Designing a Minibinder Against a Sigma-70 Family Factor

The surface our binder covers belongs to an RNA polymerase sigma factor of the sigma-70 family. It is mostly helical, joining the first helix of the target chain to a region near the far end, and it mixes aromatic rings with lysines and arginines. All structures and binding effects described here come from a model, and none has been tested at the bench.

The target sequence is: MTLKELFSMQADLNKLKSLSMELANLEEFNPYRNNVITDMPKGGQGKDVTAWYIEEKERLRGKIKTYEEKLRRDRAKVEAFIAAAPHPESEIIRYRVINDLSWDDIGAIVGYSRSWVSKVFYRYIKKTEKTESSLDSRARV

The starting binder, 64 residues forming two helices joined by a loop, is: SEAERERRLEEEERQALELLAHLDRIAGPSPDGLASLSPEQRAAVERQMEEAVRVLDRLAAERQ

Predicted structure:
């Protein structure tokens, strides 16, 4: 597992969260809010706003589905990496990569300085990159 | 170019990780590994660790 792989997955997760928020905000938008609720048909502008609203929701849902599919592959790899890590590295990696917490916040949770927490994180990623290369050589036997 | 940018980011990452590996050899793996250092040495090691982490955090943000 590389730093690039971890933070690329985090970027996708953050993008998915942003798209989900945008869809939720759009669903709170009611194209009928300024319309009188009657049995009368709405005007052409009402139809245009409704068509736009439906099309925009489908656009956002399509993007969300794309990122969900991408994340299923990337997140499974990251979750397996976290599950293989010992305490406290597994918790620190999850807090930083999945929960996107700052080093200060993580330090407050685990009871150590931000400098120690960040050092442990980066050191572990570097160590496991080196070990994976060694294991690949042995796996050929 | 994008390839040159990526190469620059990878080189910066490599240098920052080497600095942390060096500081790890001085301080050791535990939170109290710095306890054997003088206050001046501890402050210097912590400052250099924070500098290396600042670089790595910036590189992570540039990959967003």
């Amino acid at each position: 597992m590389t730093l690039k792989e971890l933070f690329s997955m985090q970027a996708d997760l953050n993008k998915l969260k942003s798209l989900s928020m945008e869809l939720a905000n759009l669903e709170e938008f009611n194209p009928y809010r300024n319309n009188v609720i009657t049995d009368m048909p709405k005007g052409g502008q009402g139809k245009d706003v409704t068509a736009w609203y439906i099309e925009e929701k489908e656009r956002l849902r399509g993007k969300i589905k794309t990122y969900e599919e991408k994340l299923r592959r990337d997140r499974a790899k990251v979750e397996a990496f976290i599950a293989a890590a010992p305490h406290p590295e597994s918790e620190i990696i999850r807090y930083r990569v999945i929960n996107d917490l700052s080093w200060d916040d993580i330090g407050a949770i685990v009871g150590y300085s931000r400098s120690w927490v960040s050092k442990v994180f980066y050191r572990y990623i570097k160590k496991t990159e080196k070990t994976e290369s060694s294991l690949d050589s042995r796996a050929r036997v | 170019s994008e390839a040159e940018r990526e190469r620059r980011l990878e080189e910066e990452e490599r240098q920052a990780l080497e600095l942390l590996a060096h500081l790890d050899r001085i301080a050791g793996p535990s939170p109290d590994g710095l306890a054997s250092l003088s206050p001046e040495q501890r402050a210097a090691v912590e400052r250099q660790m924070e500098e290396a982490v600042r670089v790595l955090d910036r590189l992570a943000a540039e990959r967003q």

On the target, L3, K4, F7 and A11 form one side of the site, and W103 and the stretch from Y112 to K126 form the rest. The binder's first helix lays L17 against target L3 and K126, and L20 against target Y122, while its D24 forms salt bridges with target K119 and R123. The binder's loop reaches target Y112 and W116. From the second helix, V53, L56 and D57 gather around target Y122. Each step below mutates the binder and is compared with the running best, initially this starting design.

The first step, E50D in the second helix, leaves predicted affinity about the same. Binder E50 forms a hydrogen bond with target S115, whereas the shorter D50 forms a salt bridge with target R114. One polar contact seems to replace another of similar worth, and the running best is unchanged.

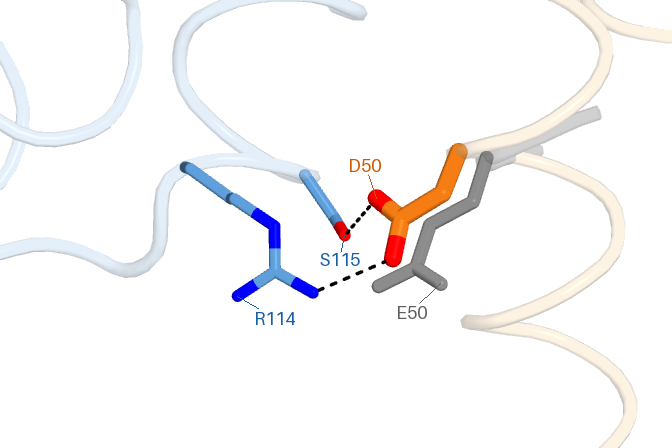
E50D beside target R114 and S115, with the old side chain in gray, the new one in orange and the target's residues in blue. Only one of the repeated predictions is pictured each time, with dashes for its possible hydrogen bonds; the text goes by what most predictions agree on, which may be fewer bonds.

Next come E18R, G28R and D57P, which together are predicted to be harmful. The model cannot place this variant reliably, so we reason from the old contacts. Binder E18 only grazes target K126, and the backbone of loop residue G28 forms a hydrogen bond with target K119. Binder D57 makes hydrogen bonds with target W103 and Y122. Proline cannot keep those bonds and tends to break helices, while the arginines bring positive charge toward lysines. Any of the three could be responsible.

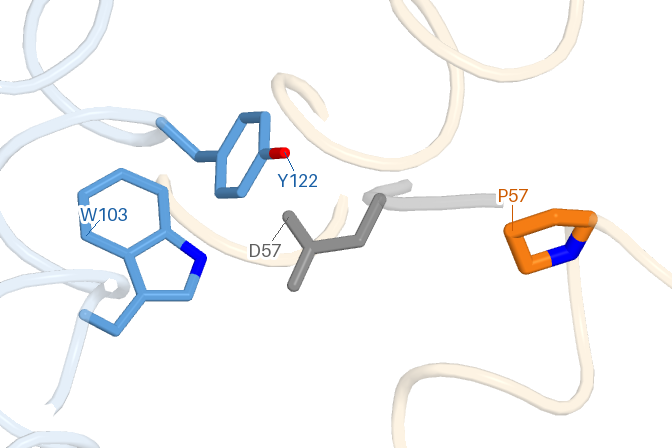
D57P, overlaid on the earlier pose, with target W103 and Y122.

With A21V, in the first helix, predicted affinity is lower. Binder A21 has no stable contact with the target, and the variant has no dependable pose, so contacts do not explain the result. Valine is bulkier and less comfortable in a helix than alanine, which may matter here.

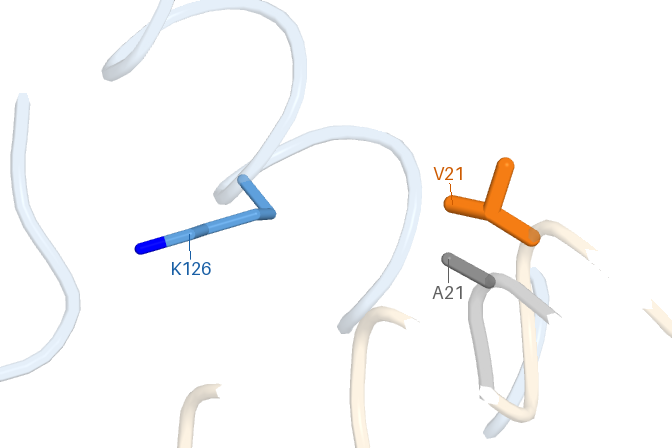
A21V near target K126.

L56Q is disfavored by the calculation. Binder L56, in the second helix, rests against the ring of target Y122, and with glutamine the binding arrangement becomes uncertain. A polar amide is probably a poor substitute for a hydrocarbon side chain against this ring.

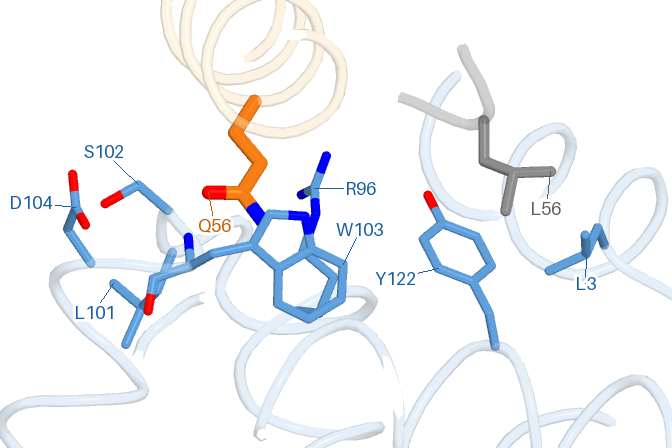
L56Q, superimposed on the earlier pose, with target residues including L3, W103 and Y122.

The pair L20F and D57A is expected to hurt. Both binder positions touch target Y122, and no clear placement emerges once they change. Phenylalanine may crowd the space that leucine fills, and alanine cannot form the aspartate's hydrogen bonds to target W103 and Y122. The step does not separate these possibilities.

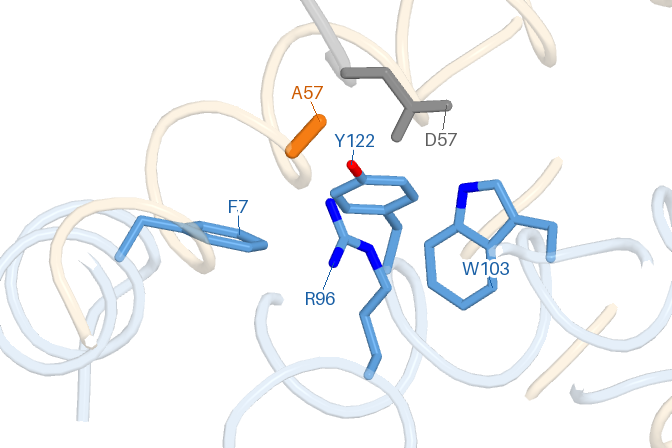
D57A, shown in the earlier pose, with target F7, R96, W103 and Y122.

Combining V53T with Q64F makes little difference to predicted affinity. Binder V53 lies against target S118 and Y122, while T53 lies against target W103 and S118 and adds a hydrogen bond to the serine. At the binder's end, Q64 forms a hydrogen bond with target Q10 and touches A11, whereas F64 settles against target K4, F7 and S8. Binder E50 also loses its bond to target S115. Gains and losses may cancel, and the starting design remains the running best.

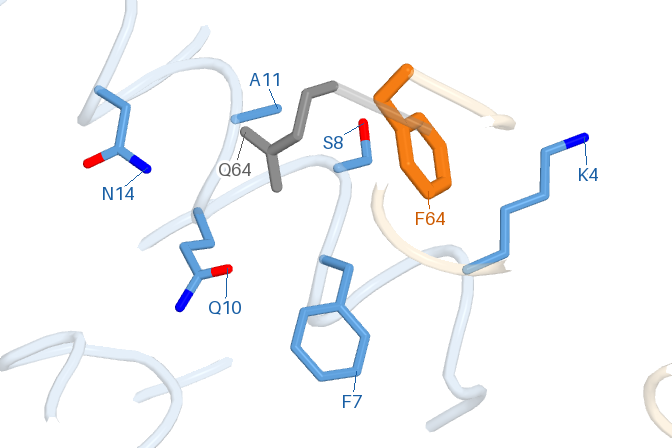
Q64F among target K4, F7, S8, Q10, A11 and N14.

Predicted affinity is lower with L56I. Isoleucine is as hydrophobic as leucine, yet the model no longer settles on a pose. Taken with L56Q, this suggests that the contact with target Y122 depends on leucine's shape as well as its nonpolar character. Isoleucine branches closer to the backbone and may fit less well.

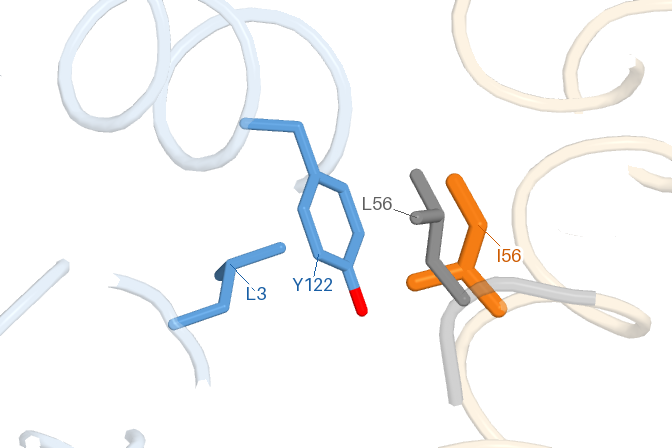
L56I beside target L3 and Y122.

The calculation disfavors L17V with P29Y. Binder L17 spans target L3 and K126, and loop residue P29 only brushes target W116, K119 and R123. The variant's position is unresolved. Valine may have too little reach, or replacing a rigid proline with a large ring may upset the loop.

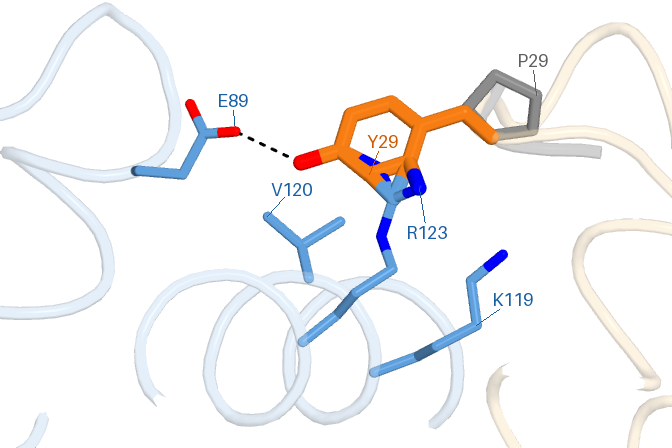
P29Y with target E89, K119, V120 and R123.

L17N and D57G together are predicted to be harmful, and they leave no trustworthy complex to inspect. Asparagine puts a polar group where leucine meets target L3. Glycine removes the side chain that bonds to target W103 and Y122, and it tends to loosen a helix. Either change could account for the outcome.

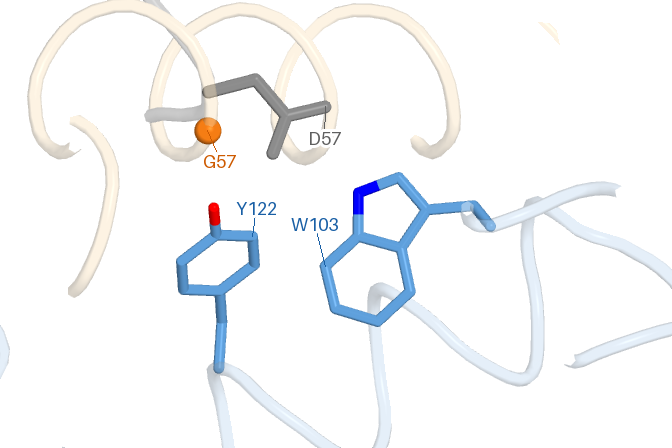
D57G, overlaid on the earlier pose, with target W103 and Y122.

Now V53T is made alone, and predicted affinity is higher. Threonine is about the size of valine but carries a hydroxyl, so it keeps touching target S118 and also forms a hydrogen bond with it. Position 53 gives up its contact with target Y122, and binder E50 loses its bond to target S115. Meanwhile binder L20 gains contact with target K119 and R123, and binder A21 with R123. Matching a hydroxyl to a hydroxyl plausibly drives the gain, which Q64F appears to have offset earlier. This variant becomes the running best.

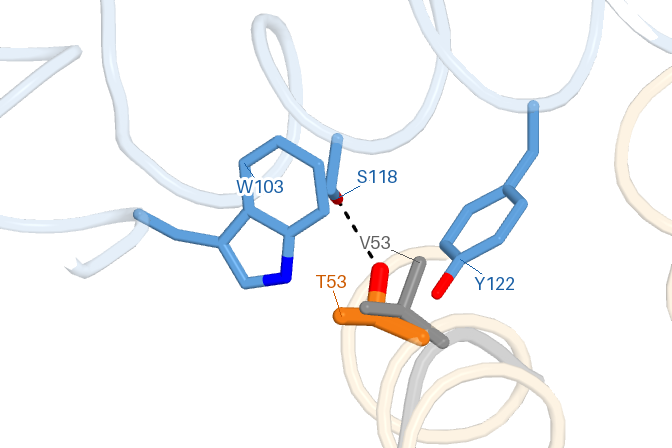
V53T with target W103, S118 and Y122.

On this background, M49I is expected to hurt. Binder M49, in the second helix, now reaches target S115, W116 and K119, but the shorter isoleucine misses W116. The new contacts of binder L20 and A21 also disappear, although binder D24 moves against target K119. Methionine's reach may be useful in this setting, and it stays.

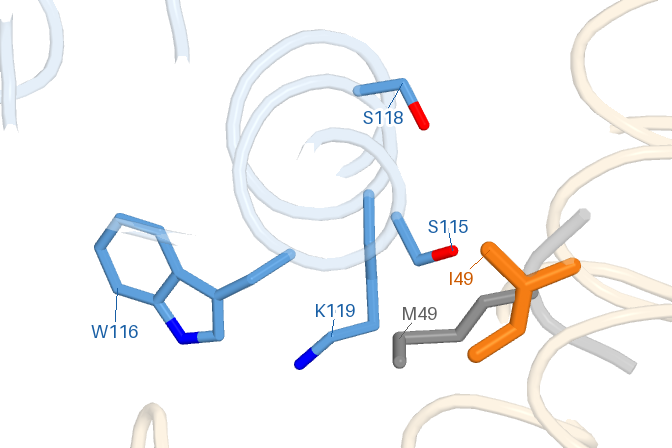
M49I with target S115, W116, S118 and K119.

Predicted affinity is much lower with S30P. Binder S30 sits in the loop and has only a glancing contact with target W116, so the loss of that contact hardly explains the result. The mutation creates three consecutive prolines, which may restrict the loop, but no reliable pose is available to check this.

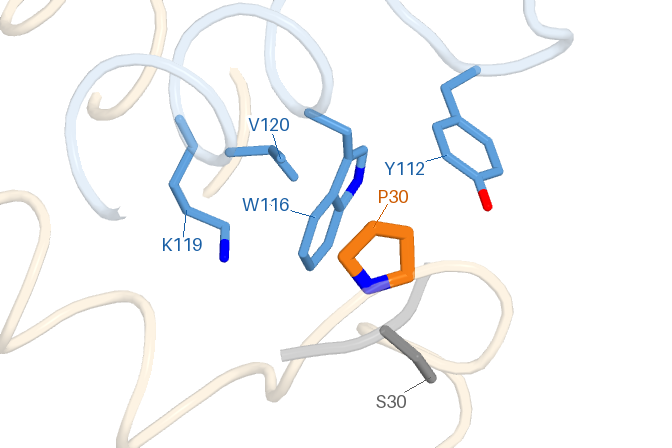
S30P near target Y112, W116, K119 and V120.

The combination of L34P, M49I and E50D is favored by the calculation. Binder L34, in the loop, touches target W116, while P34 has no lasting target contact. I49 again misses W116, and D50 keeps the salt bridge to target R114 that E50 makes in the running best, while losing contact with target S115. Elsewhere, binder E6 pairs with target K4 and binder D24 leans against target K119. Binder E13 comes near the like-charged target E129, and the extra contacts of binder L20 and A21 vanish.

These contacts offer no clear reason for the gain. M49I alone is predicted to be harmful and E50D is harmless on the starting design, so the proline may be shaping the loop usefully, or the mutations may work only together. All three join V53T in the running best.

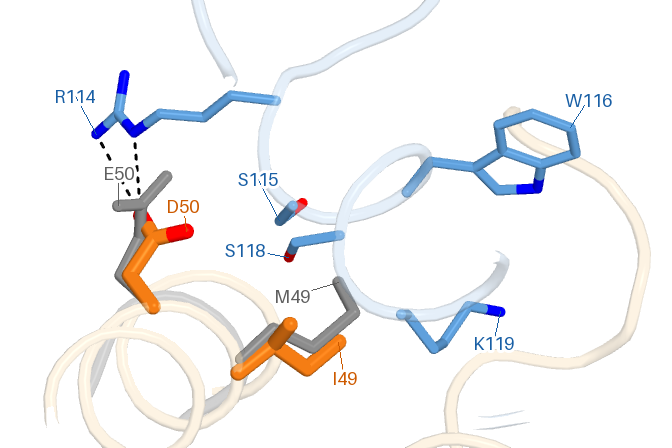
M49I and E50D with target R114, S115, W116, S118 and K119.

S30P is next paired with V55T, and predicted affinity is lower. This time P30 is seen against target Y112 and W116, but binder P31 loses those same contacts, and the backbone of binder P29 loses a hydrogen bond to W116. Position 55, in the second helix, has no persistent target contact with either side chain. Its contribution is unknown, but both S30P results fit the idea that the extra proline disturbs the loop.

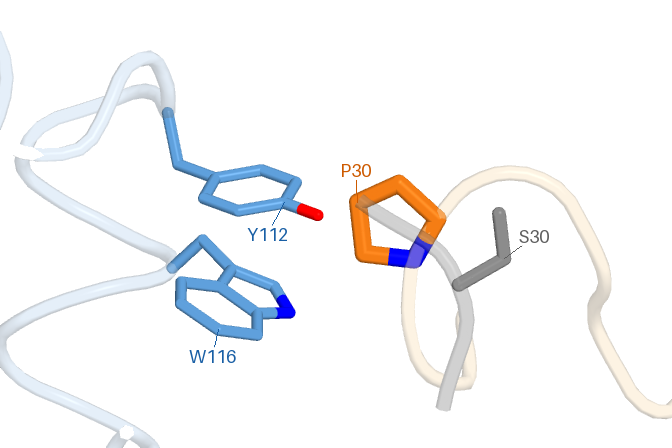
S30P beside target Y112 and W116.

The loop mutation D32E is predicted to be harmless, with no clear benefit. Neither acid makes steady contact with the target, so a longer side chain of the same charge has little to alter. Binder E13 is no longer close to target E129, but that brings no evident gain, and D32 stays.

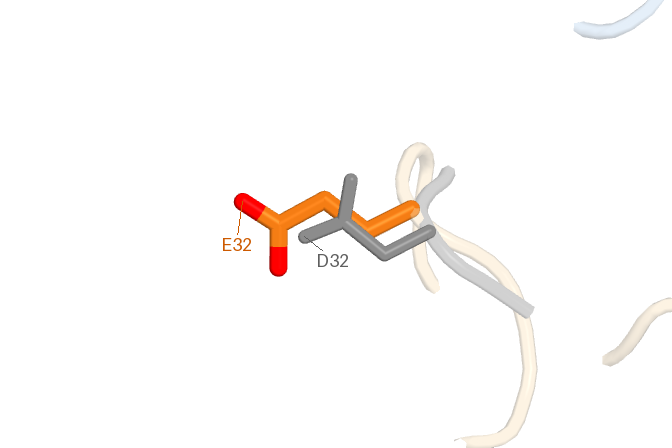
D32E, with no target residue close enough to be drawn.

E18I with D57H is strongly disfavored by the calculation, and the binder's placement becomes doubtful. Isoleucine removes an acid at the edge of target K126. Histidine can form hydrogen bonds, but its ring may not fit where aspartate meets target W103 and Y122. Every replacement of D57 so far accompanies a predicted loss, though always alongside other mutations.

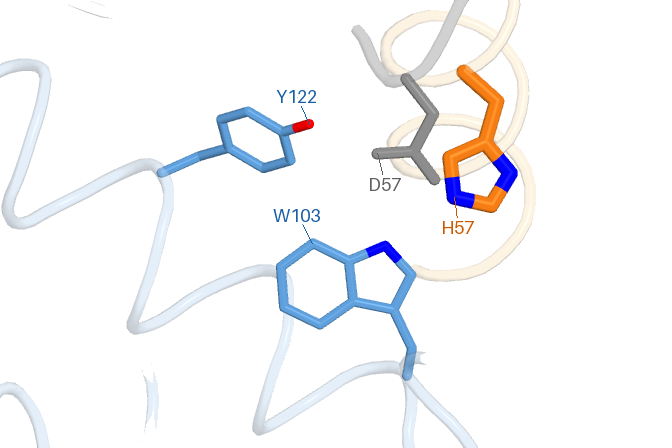
D57H, superimposed on the earlier pose, with target W103 and Y122.

E10D and L59V together are predicted to be helpful. Binder E10, in the first helix, has no stable target contact, whereas D10 forms a salt bridge with target K4. Position 59, in the second helix, has no steady target contact before or after. Binder D57 fits less closely against target W103 but keeps its hydrogen bonds. The new charge pair is an appealing explanation, although an indirect effect of V59 cannot be excluded. Both mutations enter the running best.

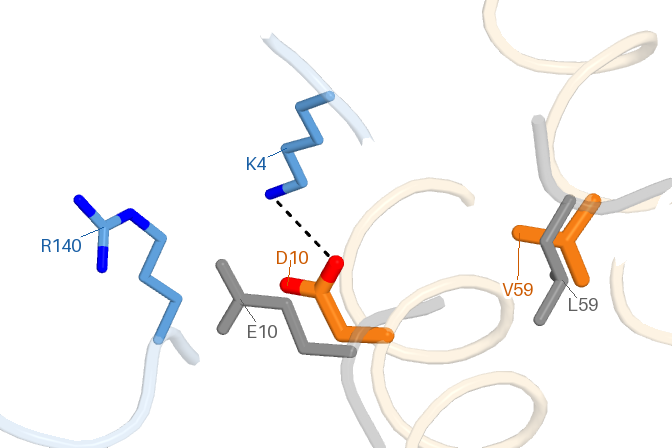
E10D and L59V with target K4 and R140.

With L17Q, D24Y and S30M, predicted affinity is far lower, and the model finds no convincing arrangement. Glutamine makes position 17 polar where leucine now meets target L3 and Y122. Tyrosine removes the charge behind the salt bridges from binder D24 to target K119 and R123, and methionine adds bulk to the loop near target W116. We cannot divide the blame among them, and none is kept.

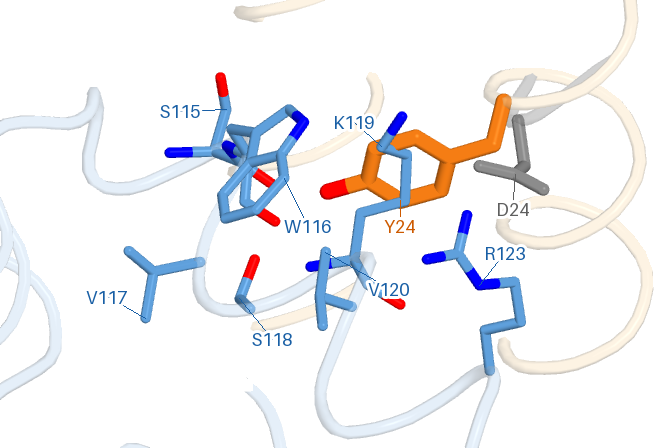
D24Y, shown in the earlier pose, with target residues including W116, K119 and R123.

The best design overall carries E10D, L34P, M49I, E50D, V53T and L59V. Its predicted affinity is far higher than that of the starting design, and its interface is modelled with confidence.

Its sequence is: SEAERERRLDEEERQALELLAHLDRIAGPSPDGPASLSPEQRAAVERQIDEATRVLDRVAAERQ

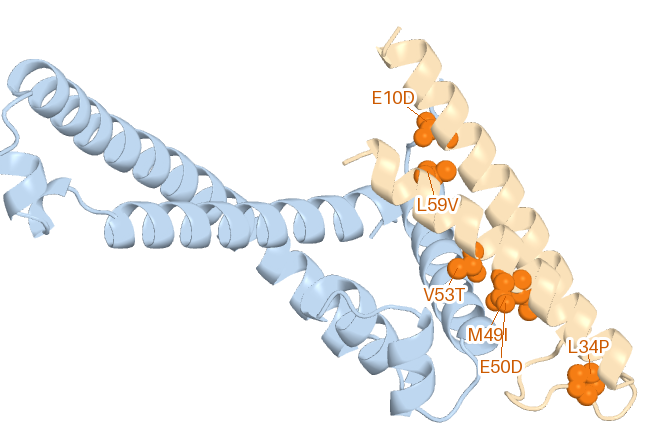
The whole final complex, with the target in pale blue, the binder in pale orange and the side chains that differ from the start as orange spheres.

What, then, does this target want from a binder? The predictions favor leucines at binder positions 17, 20 and 56 around target Y122, with L17 also covering target L3. The evidence is most direct at 56, where both a polar replacement and a differently branched one are disfavored. Beside these leucines, the predictions favor threonine at 53 to bond with target S118, and they support keeping aspartate at 57 to bond with target W103 and Y122.

Around this center, the favored design meets positive charges with acids: binder E6 and D10 with target K4, binder D24 with target K119 and R123, and binder D50 with target R114. Its loop holds target K119 and W116 through the backbones of G28 and P29, and rests P31 against target Y112 and W116. The calculations argue against proline at binder position 30 and valine at 21, and they favor isoleucine at 49 only in company with P34 and D50. Replacing binder L17, L20, D24 or D57 also looks risky, although those predicted losses all come from combined mutations.